Student: A phenylalanine on one of the target's loops stands out in this mostly helical site. The target is a globin family profile domain-containing protein from a viral metagenome, and the binder is a 73-residue minibinder.

Target sequence: MSALGAFNTQLIRFFEELVETYPEERDIKLGLEGLQATKKINPKLILDMFYEHVYHDLHDAIANEDEQAVIAFAKSKINSQFNEMSSALLIFDKHWSSMNDSNQKSIWNYLKVLCALCNRARTARLGA

Starting binder: MHMEKEEFLVFSFIYVFMAPLMEPLIYQYGDEELLEKYERIMEEGGGKFSREEFRELFREIEEEAEEEVAENN

This is the structural model for those sequences.
């Protein structure tokens, strides 16, 4: 399996598990369907956008499980893109601390693997 | 203020990535009507959108992308 293929498969699997965990969340299902459609037409775009918007700024914080850094970045990024996000981010801050430790570790593990695959796929495609 | 726990978790890990994915999809695969709609929303929202606007735009571009794959020969 190519490095790009491995990355896209892992990202889609992450969304699939989130859909299984939160089956009534239509935004998760929308995201999964969007990734599946994008993979059919432009799988490189998925990788490039993950690299630019997640990996570049967060890969070190994710490797260290630096919760405060990831949450601060997510809050800043979401505020720059959505008009209605500040109250939602307060709710996130409250609930992340009370979330099941197994769920938190699973999320961290997915993010770490995605970052590793992203780096591998970017390096291979650029011919560096 | 009331928001579902699950929506909030999705916001933190999905929207950081999915929202920036939408723009290149629209510019690359959207028809003129969708592109004009996106640009109007962004102009009126000061470069930001609501959750409902995001859902509508992403669903529309997903549908157009599937149509383009079927018609691209």
């Amino acid at each position: 399996m190519s490095a790009l293929g491995a990355f896209n498969t892992q990202l889609i699997r992450f969304f699939e598990e989130l859909v299984e965990t939160y089956p009534e969340e239509r935004d998760i299902k929308l995201g999964l369907e969007g990734l599946q459609a994008t993979k059919k037409i432009n799988p490189k775009l998925i990788l490039d956008m993950f690299y630019e918007h997640v990996y570049h700024d967060l890969h070190d914080a994710i490797a260290n499980e630096d919760e405060q850094a990831v949450i601060a970045f997510a809050k800043s990024k979401i505020n720059s893109q959505f008009n209605e996000m500040s109250s939602a981010l307060l709710i996130f801050d409250k609930h992340w601390s009370s979330m099941n430790d197994s769920n938190q570790k699973s999320i961290w593990n997915y993010l770490k693997v995605l970052c590793a695959l992203c780096n591998r796929a970017r390096t291979a495609r650029l011919g560096a | 203020m009331h928001m579902e726990k699950e929506e909030f978790l999705v916001f933190s890990f999905i929207y950081v990535f999915m929202a920036p994915l939408m723009e290149p999809l629209i510019y690359q695969y959207g028809d003129e009507e969708l592109l004009e709609k996106y640009e109007r929303i962004m102009e009126e929202g000061g470069g930001k959108f609501s959750r409902e606007e995001f859902r509508e735009l992403f669903r529309e571009i997903e549908e157009e992308a599937e149509e383009e794959v079927a018609e691209n020969n």

Tutor: That is target F82, which meets the binder's first helix, its third helix and a loop. Everything we say about structures and binding comes from computational prediction, not measurement. We compare each mutant with the baseline, the best design so far.

Student: Binder E6, in helix 1, rests against target Y22. What does E6->S do?

Tutor: It is predicted to bind better and becomes the baseline. Serine hydrogen-bonds to target Y22 and D101 and touches N103. A small, neutral side chain probably suits the neighborhood of that aspartate better than another acid.

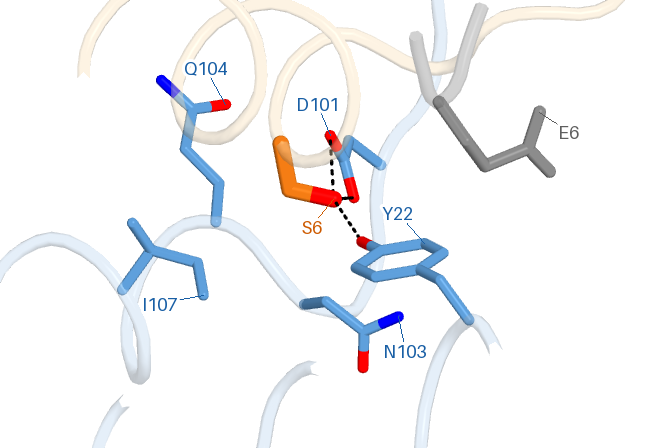
E6->S with the old binder laid onto the new pose, showing the old side chain in gray, the new one in orange and target residues, including Y22, D101 and N103, in blue. Only one of the repeated predictions is pictured each time, with dashes for its possible hydrogen bonds; only those that persist from model to model count as bonds in the text.

Student: Further along helix 1, L21 lies against target L45 and M49. How about L21->S?

Tutor: That mutant ranks worse, so leucine stays. Serine reaches only M49, and binder M18 loses target F15 and L35. A short polar group likely leaves this greasy patch poorly covered.

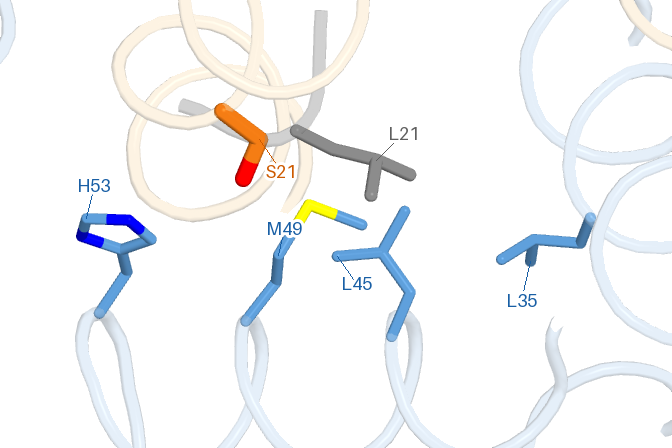
L21->S beside target L35, L45, M49 and H53.

Student: E4S would be a loop change, wouldn't it? Binder E4 sits near the like charge of target D101, while binder F49 touches target F82 and forms backbone hydrogen bonds with Q81 and N83. What comes of E4->S/F49->M?

Tutor: Both are in loops. The pair ranks about the same and is not kept. S4 only grazes the target, and binder M49 preserves the phenylalanine's contacts, plausibly because backbone bonds depend little on the side chain.

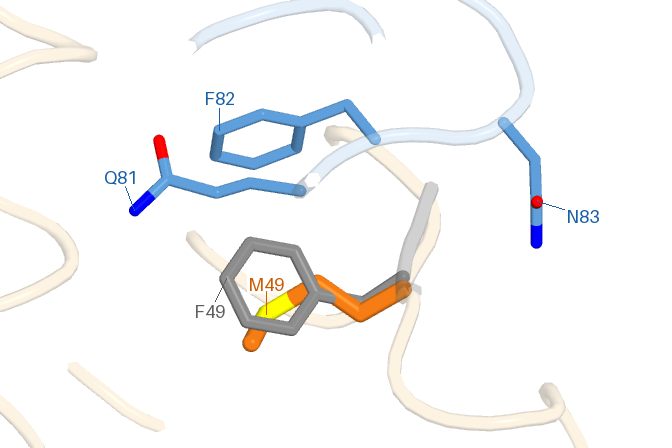
F49->M beside target Q81, F82 and N83.

Student: In helix 3, R55 forms a salt bridge with target D27 and touches L30 and the positively charged R26. And R55->I?

Tutor: It is predicted to diminish binding, so arginine remains. Isoleucine retains only the L30 contact. The salt bridge seems to be worth more than relief from the nearby like charge.

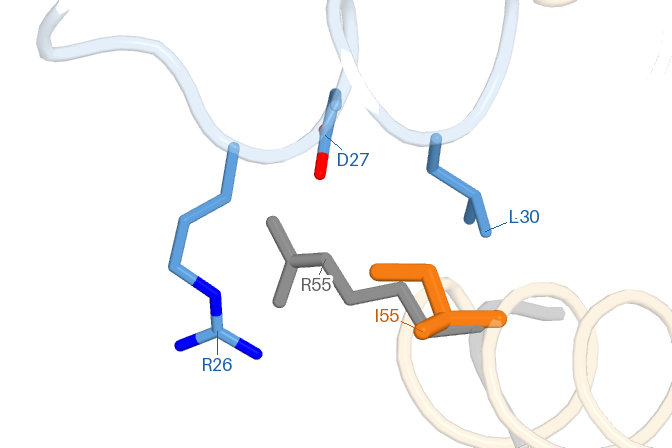
R55->I beside target R26, D27 and L30.

Student: Binder loop residue S50 just brushes target F82 and E84. What happens with S50->A?

Tutor: It comes out far behind in the prediction and is dropped. No reliable pose emerges, so contacts cannot explain the result. Serine just before a helix often caps it through its hydroxyl, and S50 may steady the start of helix 3 that way.

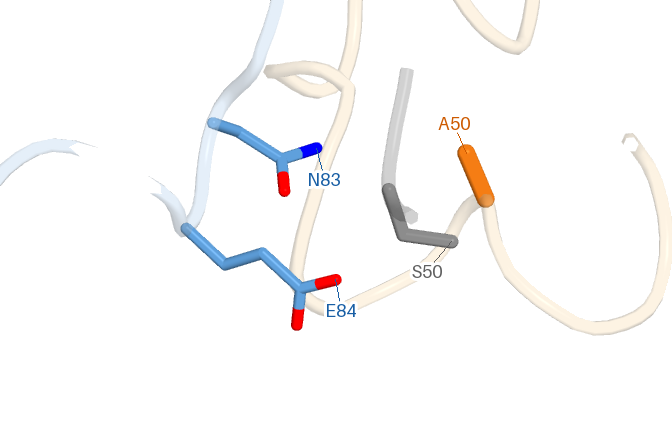
S50->A laid onto the earlier design's pose, near target N83 and E84.

Student: Binder E4 is still near target D101, and E62 in helix 3 touches target G34 and another acid, E33. How does E4->S/E62->V fare?

Tutor: It ranks better, and both substitutions carry forward. S4 hydrogen-bonds to D101, while V62 fits against E33 and G34 without a charge. Each may ease repulsion, but neither is tested alone.

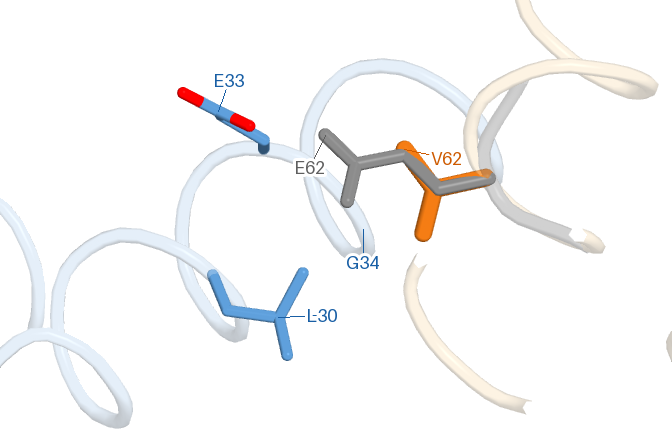
E62->V beside target L30, E33 and G34.

Student: G47, in a binder loop, hardly reaches target S80. Does G47->Q matter?

Tutor: Predicted binding is essentially unchanged, and glycine stays. Glutamine only skims target S80 and Q81, so it seems to find little to hold.

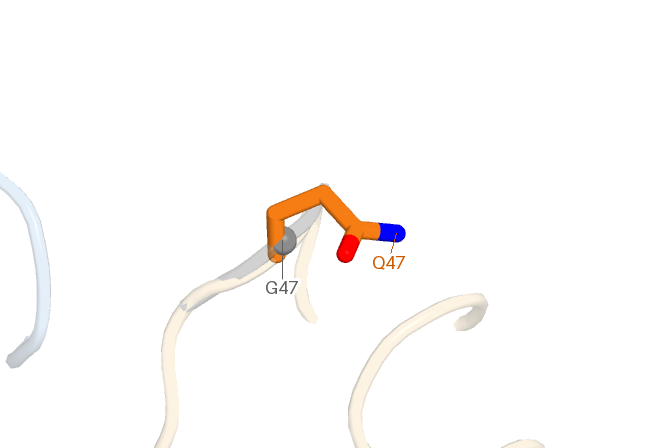
G47->Q, with no target residue close enough to be drawn.

Student: F13 in helix 1 nestles among target L11, F14, F15, F50, V54 and L111. What about F13->L?

Tutor: It comes out level in the prediction, so the baseline keeps phenylalanine. Leucine touches target V70 and L111 and gives up the other neighbors. Apparently this hydrophobic pocket does not require a ring.

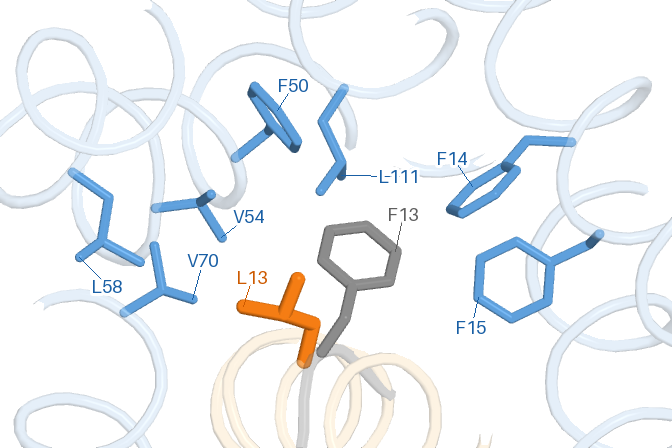
F13->L among target F14, F15, F50, V54, V70 and L111.

Student: Also in helix 1, V10 contacts target L18, I28 and I107, and L25 contacts target T38 and L45. What does V10->I/L25->V give?

Tutor: A far poorer predicted binder, and neither substitution is kept. I10 adds target Y22 to its neighbors, whereas V25 scarcely reaches T38 and L45. Crowding at position 10, lost packing at 25, or both could be responsible.

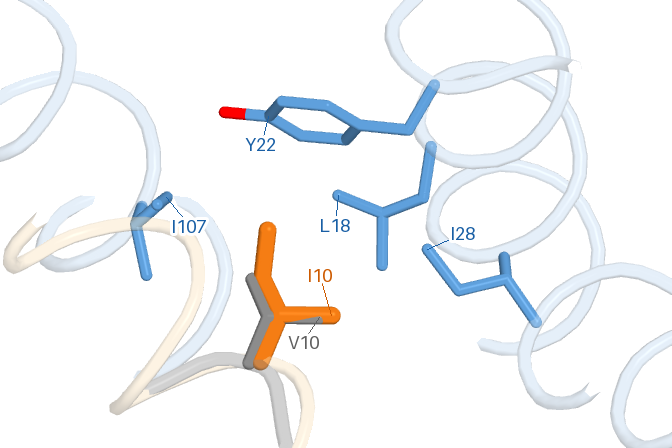
V10->I beside target L18, Y22, I28 and I107.

Student: Back at binder F13, in its pocket of target phenylalanines and aliphatic residues, how does F13->I do?

Tutor: It ranks about even and is not adopted. Isoleucine holds only target L111. The contacts do not explain why so much lost packing costs so little, though staying hydrophobic may suffice.

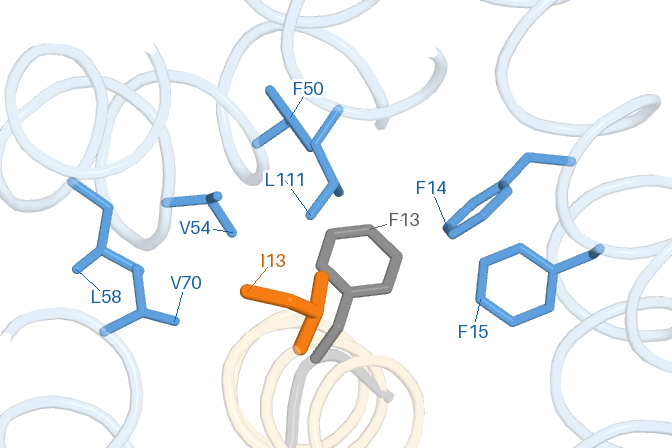
F13->I among target F14, F15, F50, V54 and L111.

Student: P24 lies within helix 1, against target L45. What follows from P24->A?

Tutor: It is predicted to boost binding and joins the baseline. Alanine touches both L45 and M49 of the target, and binder M18 regains target F15. Alanine also supplies the backbone amide hydrogen that proline lacks, which may let the helix sit more snugly.

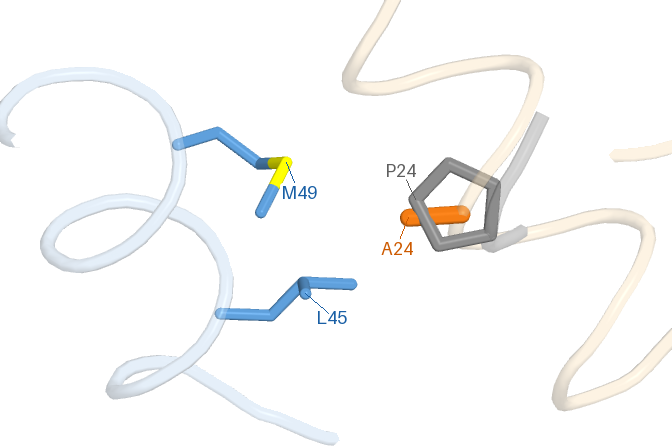
P24->A beside target L45 and M49.

Student: On this baseline, binder F13 touches target L11, F14, F15, F50 and V54. How does F13->L rank here?

Tutor: About the same, so phenylalanine remains. Leucine again settles against target V70 and L111, suggesting that the pocket's tolerance holds with either residue at binder position 24.

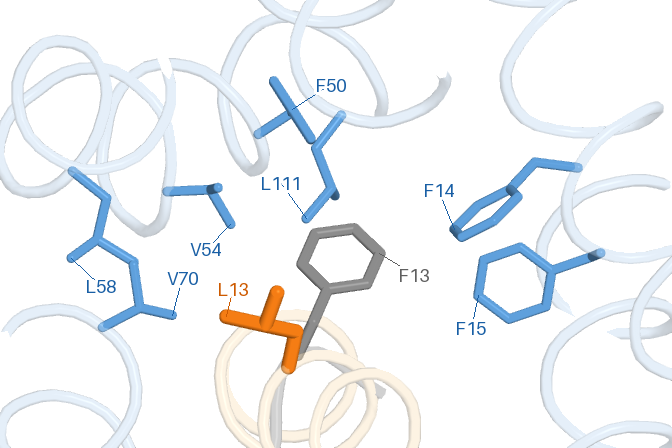
F13->L near target F14, F15, F50, V70 and L111.

Student: Suppose that pocket residue changes together with binder F49, which lies along target Q81, F82 and N83. What does F13->L/F49->M do?

Tutor: The prediction shows no real difference, and the baseline stands. L13 meets target V70 and L111, while binder M49 keeps the backbone bonds and the F82 contact. Both positions appear to accept another sizable hydrophobic residue.

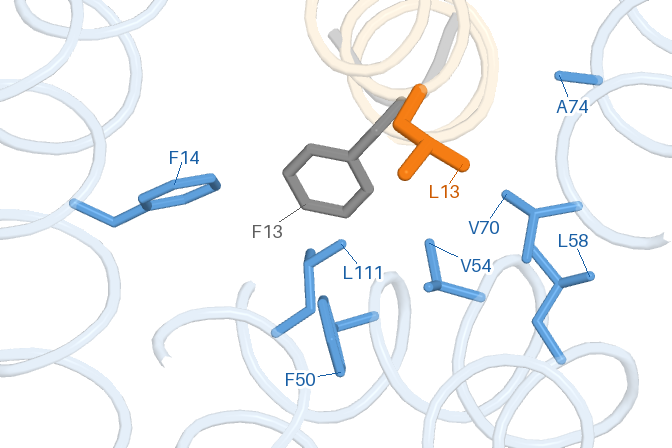
F13->L near target F14, F50, V54, V70, A74 and L111.

Student: V62 in helix 3 sits against target E33 and G34. And V62->H?

Tutor: It is predicted to bind worse, so valine stays. Histidine keeps both neighbors and adds target A37, so lost contacts are not the explanation. Perhaps a larger, more polar ring fits poorly so close to the target helix.

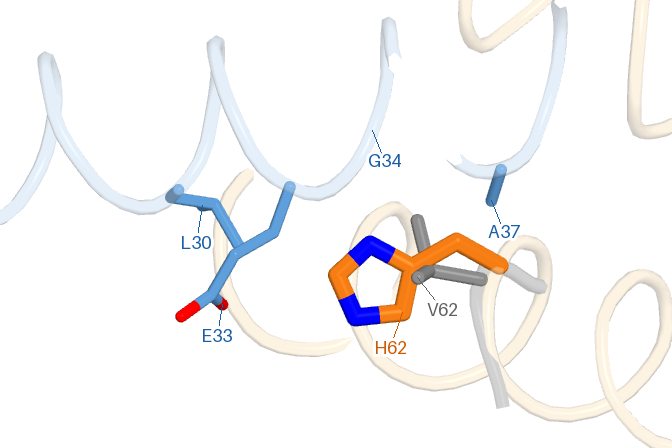
V62->H beside target L30, E33, G34 and A37.

Student: I14 in helix 1 touches target F15 and I28, while E68 in helix 3 has no lasting target contact. What about I14->F/E68->I?

Tutor: That mutant comes out ahead in the prediction and becomes the baseline. Binder F14 keeps the old neighbors and extends to target D27 and G31, and I68 reaches target I41. The ring may fill space beside the glycine while isoleucine extends the hydrophobic edge, but their contributions cannot be separated.

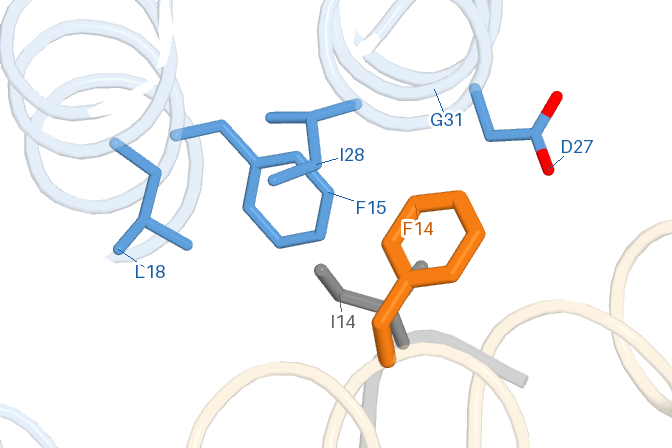
I14->F among target F15, L18, D27, I28 and G31.

Student: Binder F14 now has those neighbors, and binder loop residue K48 hydrogen-bonds to the backbone of target N79 and lies along S80 through N83. How does F14->V/K48->N fare?

Tutor: It ranks worse, and both substitutions are discarded. Valine touches only target F15, and asparagine contacts only target Q81, bonding to its backbone. Both side chains lose reach, and either loss could account for the result.

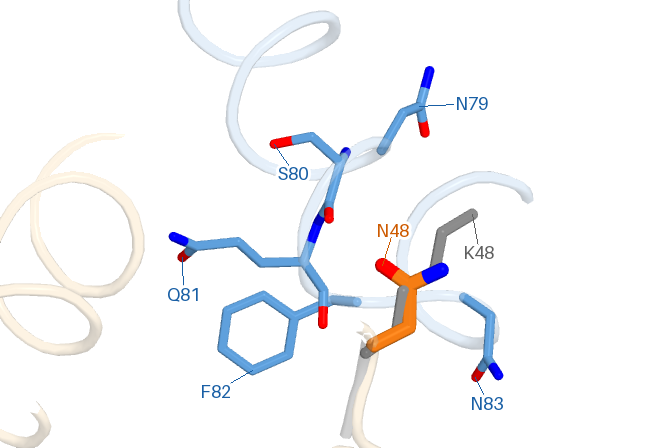
K48->N beside target N79, S80, Q81, F82 and N83.

Student: A65 in helix 3 makes glancing contact with target A37 and I41. What does A65->L do?

Tutor: It gives a better predicted binder and is kept. Leucine packs against both residues, probably filling a hydrophobic gap that alanine is too short to bridge.

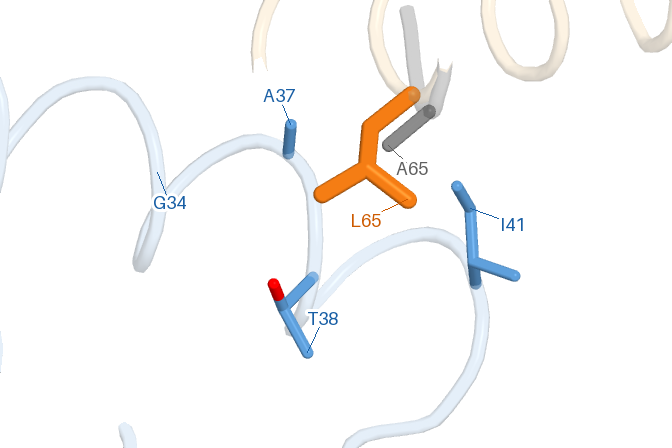
A65->L beside target G34, A37, T38 and I41.

Student: E52, also in helix 3, has no consistent partner on the target. What about E52->K?

Tutor: It ties with the baseline in the prediction, and glutamate stays. Lysine finds no steady partner either, which may be why reversing the charge matters so little.

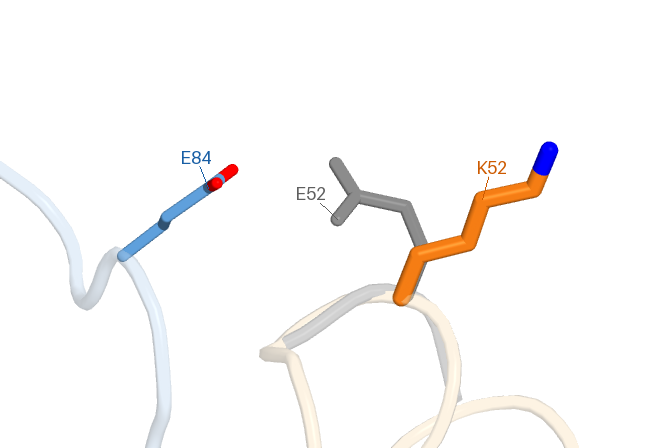
E52->K near target E84.

Student: Which design ranks best overall?

Tutor: The one carrying E4->S/E6->S/I14->F/P24->A/E62->V/A65->L/E68->I. It is predicted to bind far better than the start, with a confidently modelled interface.

Its sequence: MHMSKSEFLVFSFFYVFMAPLMEALIYQYGDEELLEKYERIMEEGGGKFSREEFRELFREIVEELEEIVAENN

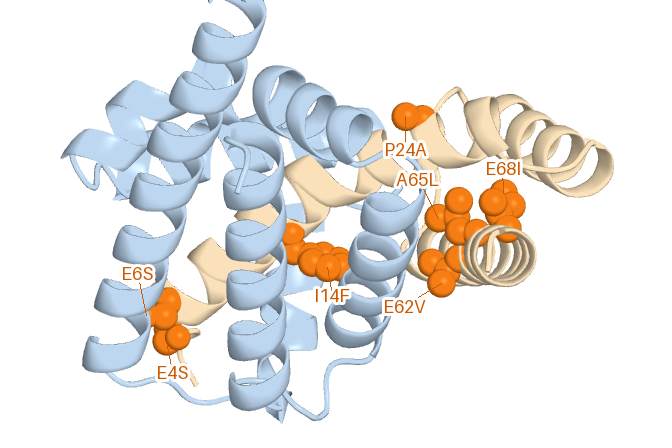
The whole final complex, with the target pale blue, the binder pale orange and side chains that differ from the start as orange spheres.

Student: So what does this target want from a binder?

Tutor: The predictions favor a hydrophobic face on helix 1. Binder V10, F13, F14, F17 and M18 form its core, although leucine or isoleucine serves about as well at 13. Binder L21, A24 and L25 cover the patch around target L45, with alanine preferred to proline at 24. Near the binder's N terminus, they favor serine over glutamate at 6, and possibly at 4.

On helix 3, they favor compact valine at 62, leucine at 65 and perhaps isoleucine at 68, the latter two covering target I41. Binder R55 supplies a salt bridge to target D27. Around target F82, they favor the binder loop with its long K48, its backbone bonds at 49 and its serine at 50, however little that serine touches.

The changes to avoid, by these predictions, are a small polar residue at binder position 21, alanine at 50, loss of the salt bridge at 55 and histidine at 62. The same goes for shortening 14 and 48 together, or enlarging 10 while shortening 25.